The target is S-ribosylhomocysteine lyase from Enterococcus faecalis, with the sequence: MARVESFELDHNTVKAPYVRLAGTEQNGDALVEKYDLRFLQPNKDALPTGALHTLEHLLAVNMRDELKGIIDISPMGCRTGFYMIMWDQHSPQEIRDALVNVLNKVINTEVVPAVSAKECGNYKDHSLFAAKEYAKIVLDQGISLDPFERIL

The starting design is a 93-residue helical minibinder, with the sequence: MSERDREFFEEFLRKAQKALRKAGGNQSLIGRALSRALQLHKYLKKENRRRVIALQKQYNAIANSGLSEAEKREEFRKLRADMKVVLDAIERQ

Co-folded model of the target and the binder:
């Protein structure tokens, strides 16, 4: 059976929000890390699609200002967070600090990047208001470095 | 390594060891110990990092196997023993 890291996590045992190193891959000298940026409690909440899409765009731009080596940031199908794929080693502390900085920028932004029909595959499905509200919720709860026991 | 990084390392190692001591053959507790060890990835010496990655691969192989629950519990009990050796080595690095 093909390995899928997300299927091995017991989603009922975690306490969102958190940052988790989900796994690593090595191919020759190239090292890739995958981070679980969990915003909402699995099986309890989900980001509305407009908030998810707007956050994806804001994270795509602003996380690259904070961290080097980002390959991609993609929403989870369950809509409880994002996966971030990166070159080279990082620490969960570094990732958490960057995410906090970016979510504070989200709260204060007036512009969603790349929202034209040319730049976006579903340009009507965005909500800056909802993205800001969920950013506030995540920041108010705090982003834990331990998925299983809150460490702020 | 900063003081913050050292405190993080020591705390997560302790948490991983605690979960492992409680685990027996319990898949969820072994997975918890493994996740906490993975959070330390940047701070591990190369040999120990390789071992933690290998433990993750073994964990996934058991979890995704066609083994019965009783058989999986026995395989996880064996994995727990291997994980203890690696966590002890991490503590001494």
């Amino acid at each position: 059976m093909a390995r899928v890291e997300s299927f091995e996590l017991d989603h009922n045992t975690v306490k969102a929000p958190y940052v988790r190193l989900a796994g690593t891959e090595q191919n020759g000298d190239a090292l890739v890390e995958k981070y679980d940026l969990r915003f909402l409690q699995p099986n309890k909440d989900a980001l509305p699609t407009g908030a998810l899409h707007t956050l994806e765009h804001l994270l795509a731009v602003n996380m690259r200002d904070e961290l080097k080596g980002i390959i991609d940031i993609s929403p989870m199908g369950c809509r409880t967070g994002f996966y971030m794929i990166m070159w080279d080693q990082h620490s969960p502390q570094e990732i958490r600090d960057a995410l906090v900085n970016v979510l504070n920028k989200v709260i204060n932004t007036e512009v969603v990047p790349a929202v034209s029909a040319k730049e976006c595959g579903n340009y009507k499905d965005h909500s800056l208001f909802a993205a800001k509200e969920y950013a506030k919720i995540v920041l108010d709860q705090g982003i834990s470095l331990d998925p299983f026991e809150r460490i702020l | 390594m900063s003081e913050r990084d050292r405190e993080f390392f020591e705390e997560f190692l302790r948490k991983a060891q605690k979960a492992l001591r409680k685990a027996g053959g319990n898949q969820s507790l072994i997975g918890r110990a493994l996740s906490r060890a993975l959070q330390l990835h940047k701070y591990l010496k190369k040999e120990n990092r390789r071992r933690v990655i290998a433990l993750q691969k073994q964990y996934n192989a058991i979890a995704n196997s066609g083994l019965s629950e009783a058989e999986k519990r026995e395989e996880f009990r064996k994995l727990r023993a291997d994980m203890k050796v690696v966590l002890d080595a991490i503590e001494r690095q």

The site spans the target's strand around Leu21, its loop around Glu8, the stretch from Gln89 to Asp97, and the loop from Leu145 to Ile151, which mixes hydrophobic and acidic side chains. The binder's first helix meets the last two regions, its second crosses the middle of the site, and its third reaches toward target Glu8.

All structures and binding effects described here are predicted by computation, and none is measured. Each mutant is built on the running best, initially the starting design, and compared with it. Residues belong to the binder unless marked as the target's.

## Mutant 1: R36Y, H41N

For R36Y with H41N, the model predicts greatly improved binding to the target. In helix 2, Tyr36 exchanges arginine's salt bridge to target Asp146 for a hydrogen bond and lies against target Asp146 and Phe148. Asn41 keeps histidine's contacts with target Leu21 and Glu33, leaves target Thr24, and gains a backbone hydrogen bond to target Gln89. Adding aromatic packing while preserving polar bonds plausibly helps, although neither substitution is isolated. Both are carried forward.

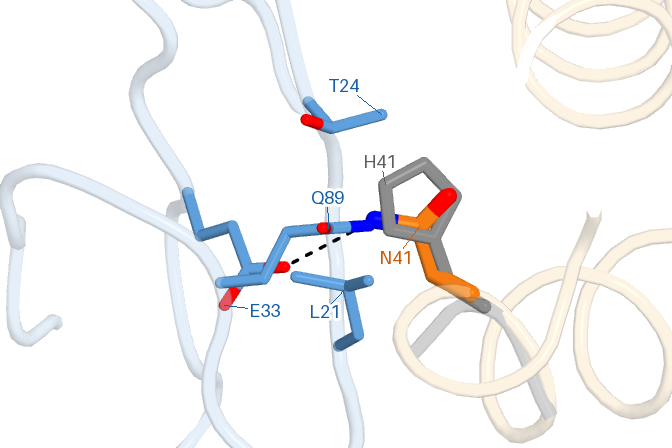
H41N beside target Leu21, Thr24, Glu33 and Gln89, with the old side chain gray, the new one orange and target residues blue. Only one of the repeated predictions is pictured each time, with dashes for its possible hydrogen bonds; the text counts only contacts that most of the models share.

## Mutant 2: A19V, N41A, Q56E

When the A19V, N41A, Q56E variant is examined for binding, the computed result is approximate parity with the running best. Position 19 makes no lasting contact. Ala41 retains only the backbone bond to target Gln89, and Glu56 trades hydrogen bonds to the backbone of target Glu5 and Thr24 for contact with target Phe7. The lost bonds appear dispensable, or are offset by a restored salt bridge from Arg4 to target Asp97. Nothing is kept.

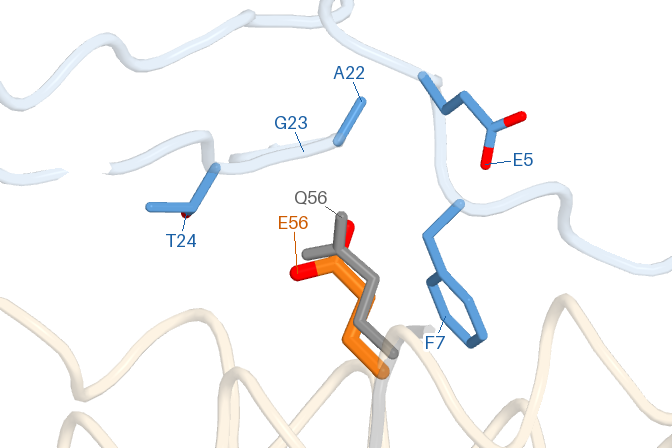
Q56E near target Glu5, Phe7, Gly23 and Thr24.

## Mutant 3: K22E, S35T

With K22E and S35T introduced, predicted affinity holds roughly steady. Position 22, in helix 1, has no stable partner. Threonine adds a methyl group at position 35, which keeps target Phe148 but touches target Pro147 in place of Phe7, apparently an even exchange. The running best stands.

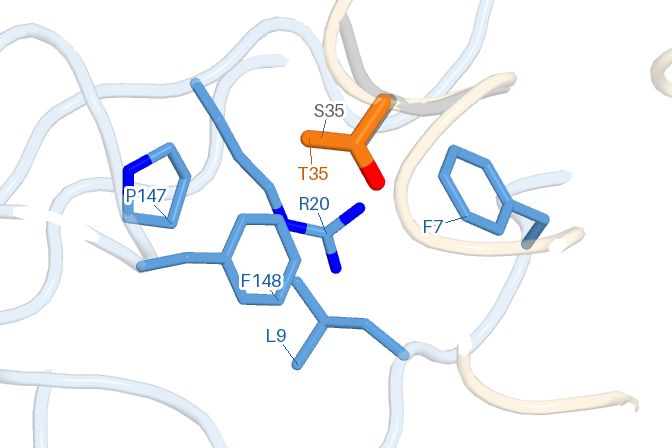
S35T among target Phe7, Pro147 and Phe148.

## Mutant 4: G31A, L38M, Q58R

The modelled interaction of the G31A, L38M, Q58R variant keeps about the strength of the running best. Position 31 still only grazes target Phe7 and Leu9, and position 58 remains unengaged. Flexible, nonpolar Met38 preserves leucine's contacts with target Phe7 and Leu21 and adds target Ala22, suggesting that it does much the same job. None is adopted.

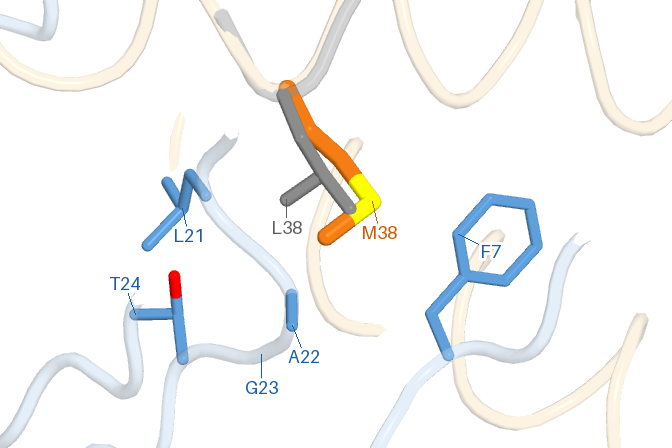
L38M beside target Phe7, Leu21 and Ala22.

## Mutant 5: R32Q, Y43R

R32Q and Y43R together make predicted binding weaker. Gln32 rests on target Phe148 as arginine does, but Arg43 loses tyrosine's hydrogen bond to target Gln93. Phe8 also parts from target Pro92 and Gln93. Disturbance of this patch is a plausible cause, and the pair is discarded.

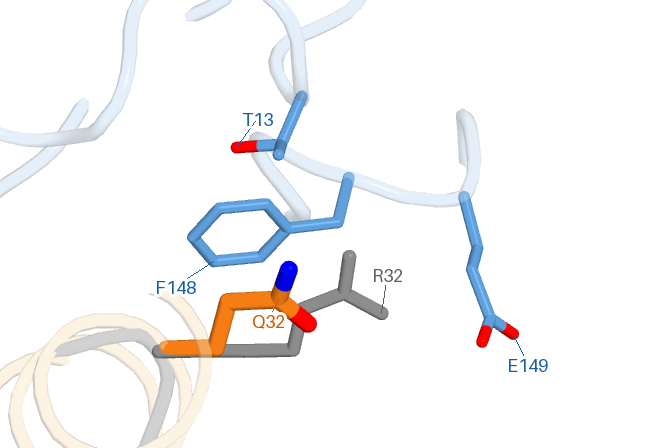
R32Q near target Thr13, Phe148 and Glu149.

## Mutant 6: S28E, K42Y

For S28E with K42Y, the model predicts impaired binding. Ser28 hydrogen-bonds to target Asp10, whereas Glu28 brings a like charge close to it. Tyr42 maintains packing against target His90 and Ser91 but cannot form lysine's salt bridge to target Glu94. Both changes seem less suited to these acidic neighbours, though their shares of the loss are unknown. Neither is retained.

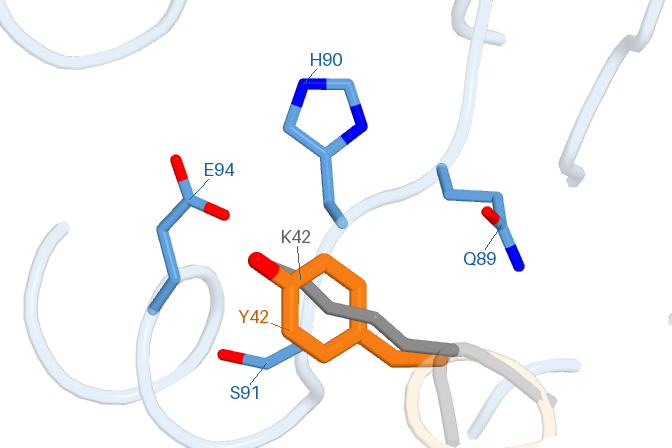
K42Y against target Gln89, His90, Ser91 and Glu94.

## Mutant 7: L38P, N60V

Binding computed for the L38P, N60V variant shows a large loss relative to the running best. Leu38 and Asn60 both touch target Phe7 beforehand, but the mutant cannot be placed reliably on the target, so its contacts are unknown. Proline lacks the amide hydrogen needed within a helix and may distort helix 2. The mutant is dropped.

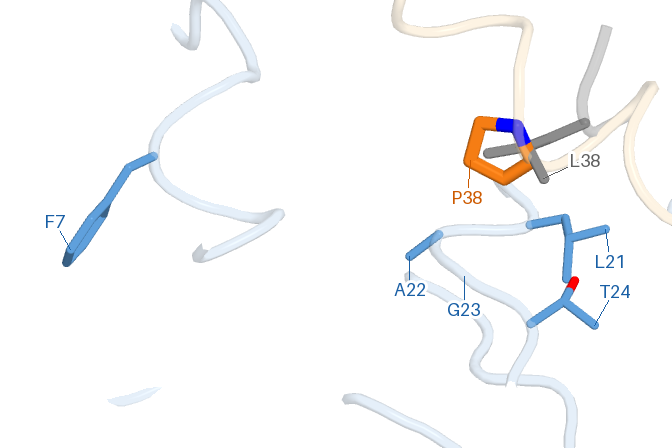
L38P with target Phe7 and Leu21 to Thr24.

## Mutant 8: E3R, K22E, S35T

With E3R, K22E and S35T introduced, predicted affinity rises slightly. Thr35 again shifts from target Phe7 to Pro147, while positions 3 and 22 make no persistent contact. Only E3R distinguishes this design from mutant 3, so it appears to tip the balance, for reasons the contacts do not reveal. All three enter the running best.

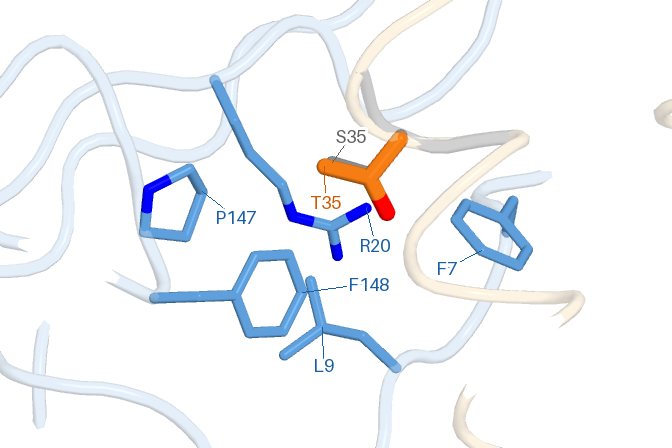
S35T with target Phe7, Leu9, Arg20, Pro147 and Phe148.

## Mutant 9: R32Y, K42N

The modelled interaction of the R32Y, K42N variant loses strength against the running best. Tyr32 keeps target Phe148 and adds target Thr13, and Asn42 still meets target His90 and Ser91, so the direct contacts explain little. Losses elsewhere, including the bond from Ser28 to target Asp10, or the removal of two positive charges may contribute. The pair is set aside.

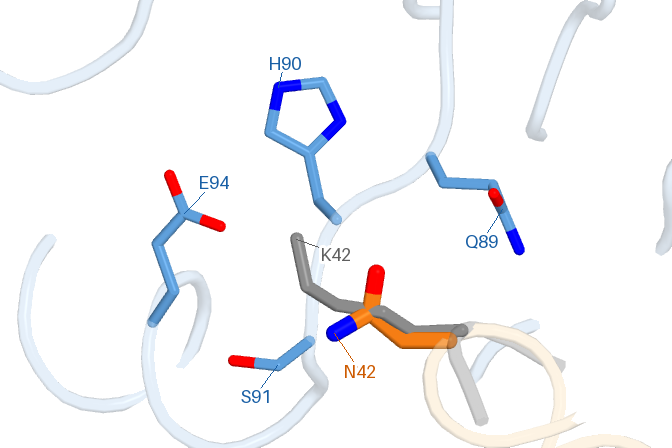
K42N beside target Gln89, His90, Ser91 and Glu94.

## Mutant 10: K15R, L38W

K15R with L38W is predicted to make binding weaker. Arg15 keeps the salt bridge to target Asp146, but that to target Glu149 becomes a hydrogen bond to its backbone. Trp38 leaves target Phe7 and Leu21 for Thr24, and Leu34 also loses target Phe7, suggesting that the indole is too bulky for leucine's place. The running best is unchanged.

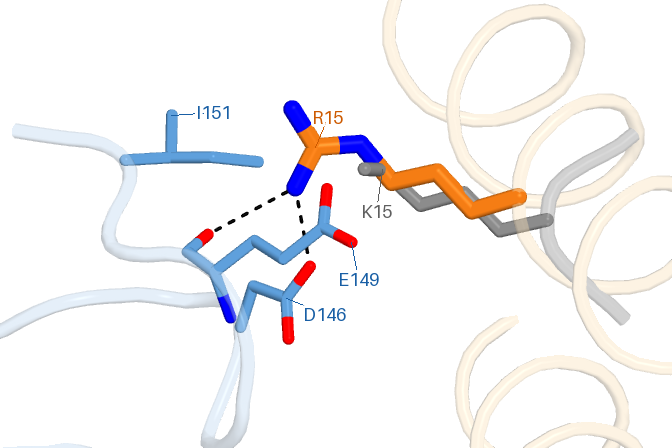
K15R near target Asp146, Glu149 and Ile151.

## Mutant 11: L38V, K46L, Q56L

For L38V, K46L and Q56L, the model predicts essentially unaltered binding. The shorter Val38 reaches target Leu21 but no longer Phe7, and Leu46 merely brushes target Gln26. In helix 3, Leu56 gives up a hydrogen bond to the backbone of target Thr24 and lies along target Glu5, Ser6 and Phe7, which may compensate. None is carried forward.

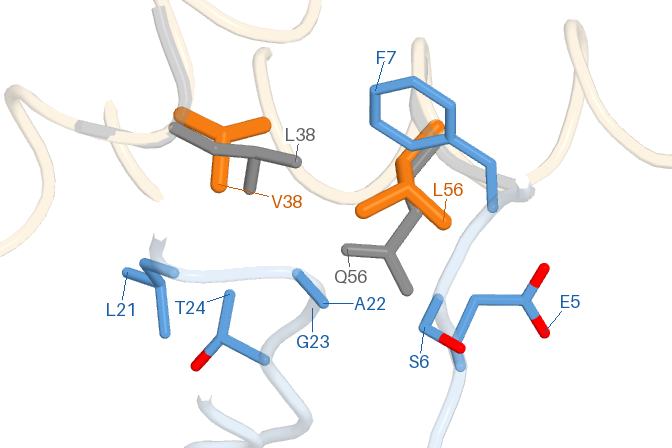
Q56L and L38V with target Glu5 to Phe7 and Leu21 to Thr24.

## Mutant 12: E11W, F12K, L38M

For the E11W, F12K, L38M variant, the computed result is a large loss of binding relative to the running best. Phe12 covers target Leu145, Asp146 and Ile151; lysine replaces this packing with a hydrogen bond and a salt bridge. Gln39 also loses its bonds to the target strand, although Trp11 and Met38 add contacts. Since mutant 4 tolerates L38M, suspicion falls on helix 1, particularly the missing phenyl ring. All three are rejected.

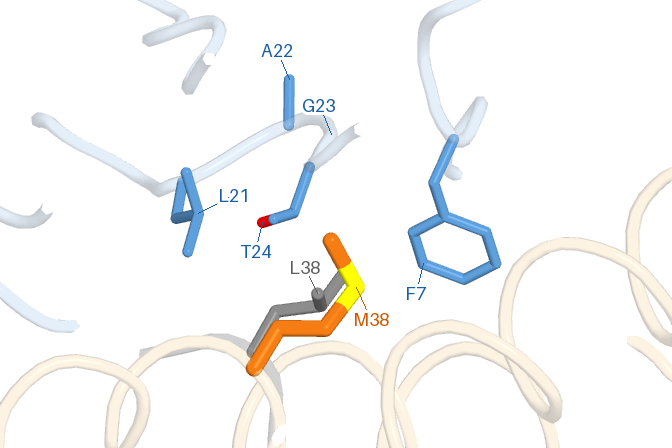
L38M against target Phe7, Leu21, Ala22 and Gly23.

## Mutant 13: F9Y, R21E

With F9Y and R21E introduced, predicted affinity rises a little. Neither helix 1 position holds a contact with the target before or after. Elsewhere, Gln39 gains packing against target Leu21 while Leu38 loses it, among other shifts that do not explain the gain. Both substitutions join the running best.

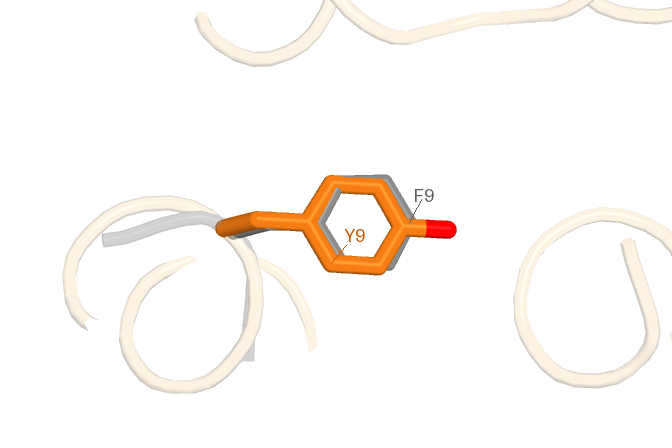
F9Y, with no target residue near enough to be drawn.

## Mutant 14: S28E, Q56Y

The modelled interaction of the S28E, Q56Y variant roughly matches the running best in strength. Glu28 again puts negative charge beside target Asp10 in place of a hydrogen bond. Tyr56 keeps glutamine's contacts with target Glu5 and Phe7 and adds target Gly23 and Thr24. Either the effects cancel or both are small. Neither substitution is kept.

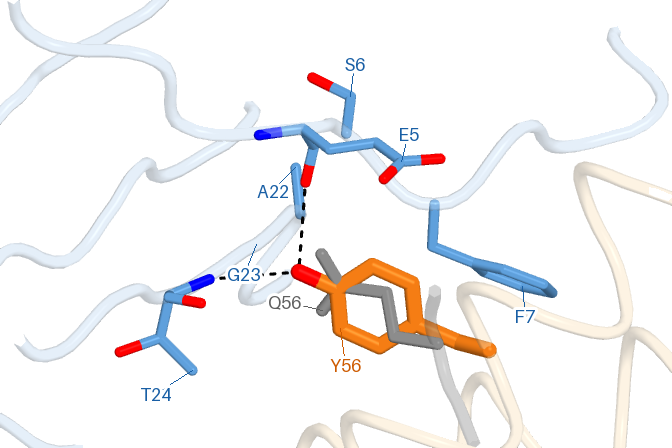
Q56Y among target Glu5, Phe7, Gly23 and Thr24.

## Mutant 15: E11L, K15V, G31I

E11L, K15V and G31I make predicted binding much weaker. Leu11 and Ile31 turn marginal contacts into packing against target Ile151 and Phe7, respectively. Short, uncharged Val15, however, forfeits the salt bridges to target Asp146 and Glu149, and Ser28 loses its bond to target Asp10. The added hydrophobic contact seemingly cannot replace these polar pairings. The running best stands.

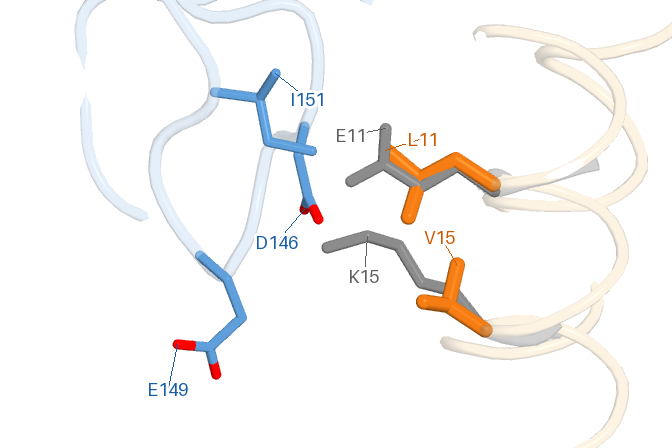
K15V and E11L beside target Asp146, Glu149 and Ile151.

## Mutant 16: F12R, Q39F

For F12R with Q39F, the model predicts severely impaired binding. Arg12 offers only a hydrogen bond to the backbone of target Leu145 in place of aromatic packing. Phe39 touches target Arg20, Pro92 and Pro147 but cannot reproduce glutamine's bond to the backbone of target Leu21. As in mutant 12, ring packing and strand bonding disappear together, so either could be responsible. The pair is discarded.

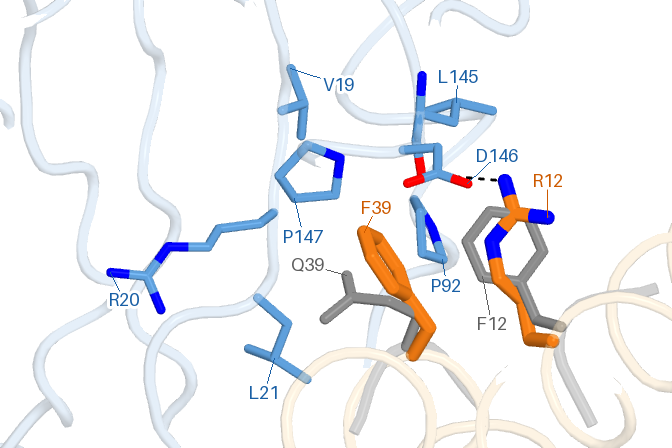
Q39F and F12R with target Arg20, Leu21, Pro92 and Leu145 to Pro147.

## Mutant 17: N41L, K42Q

Binding computed for the N41L, K42Q variant shows a loss relative to the running best. Leu41 lies against target Leu21 and Thr24 without the hydrogen bonds to target Glu33 and Gln89. Gln42 swaps the salt bridge to target Glu94 for a hydrogen bond to target Gln93. Because mutant 2 manages without the bond to target Glu33, the lost backbone bond or positive charge is the likelier cause. Neither change is adopted.

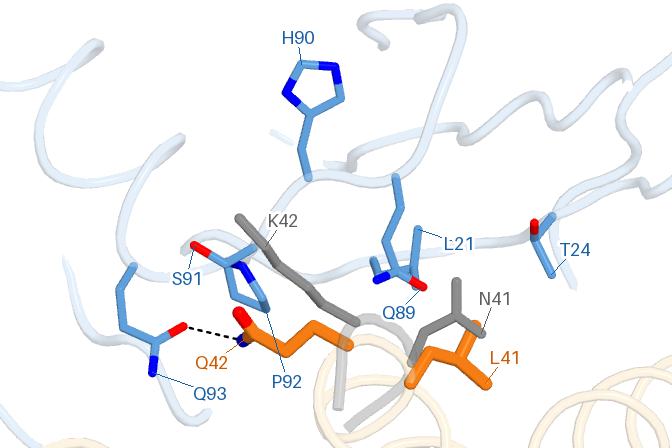
K42Q and N41L near target Leu21, Thr24 and Gln89 to Gln93.

## Mutant 18: T35F, N41P

With T35F and N41P introduced, predicted affinity falls. Phe35 adds target Phe7, Arg20 and Pro147 to threonine's contacts, but Tyr36 loses target Phe148, perhaps through crowding. Pro41 keeps the backbone bond to target Gln89, loses the bond to target Glu33, and may strain helix 2. Both are rejected.

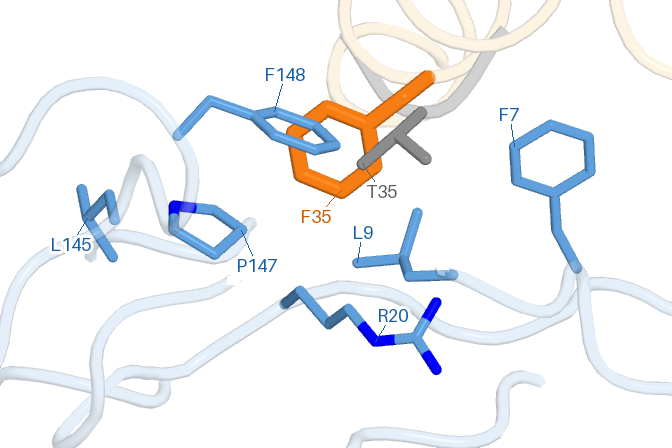
T35F among target Phe7, Leu9, Arg20, Pro147 and Phe148.

## The final design and the target's preferences

The overall best is mutant 13, which carries E3R, F9Y, R21E, K22E, S35T, R36Y and H41N. Its interface is modelled with confidence, and it is predicted to bind far better than the starting design, with the largest step coming from R36Y and H41N together.

Its sequence is: MSRRDREFYEEFLRKAQKALEEAGGNQSLIGRALTYALQLNKYLKKENRRRVIALQKQYNAIANSGLSEAEKREEFRKLRADMKVVLDAIERQ

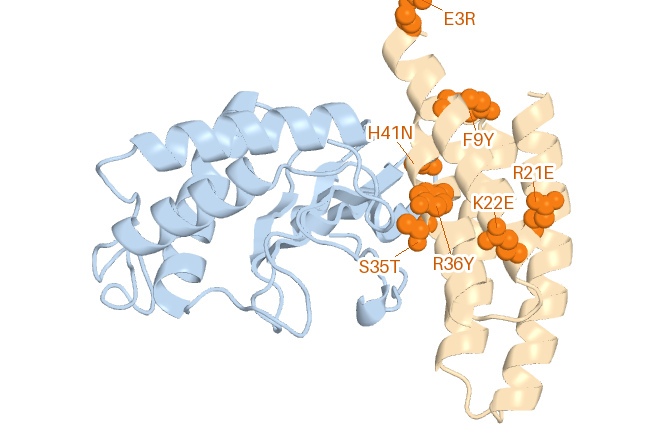
The final complex, with the target pale blue, the binder pale orange and side chains that differ from the start as orange spheres.

Because the substitutions come in groups, preferences at single positions remain inferences. Against the target loop from Leu145 to Ile151, the predictions favor aromatic side chains at binder positions 8, 12 and 36, with lysine at 15 pairing with the loop's acids. Along helix 2, they favor a moderately sized nonpolar residue at 38, glutamine at 39 to bond to the target strand, a small residue such as asparagine at 41, lysine at 42 near target Glu94, and tyrosine at 43 facing target Gln93. Serine and threonine both suit position 35, and position 56 accepts varied chemistry.

The predictions disfavor designs with proline in helix 2, a positive charge replacing Phe12, large rings at 35, 38 or 39, or the loss of Lys15 or Lys42. Overall, they favor added packing when the polar bonds to the target's acids and backbone are preserved alongside it.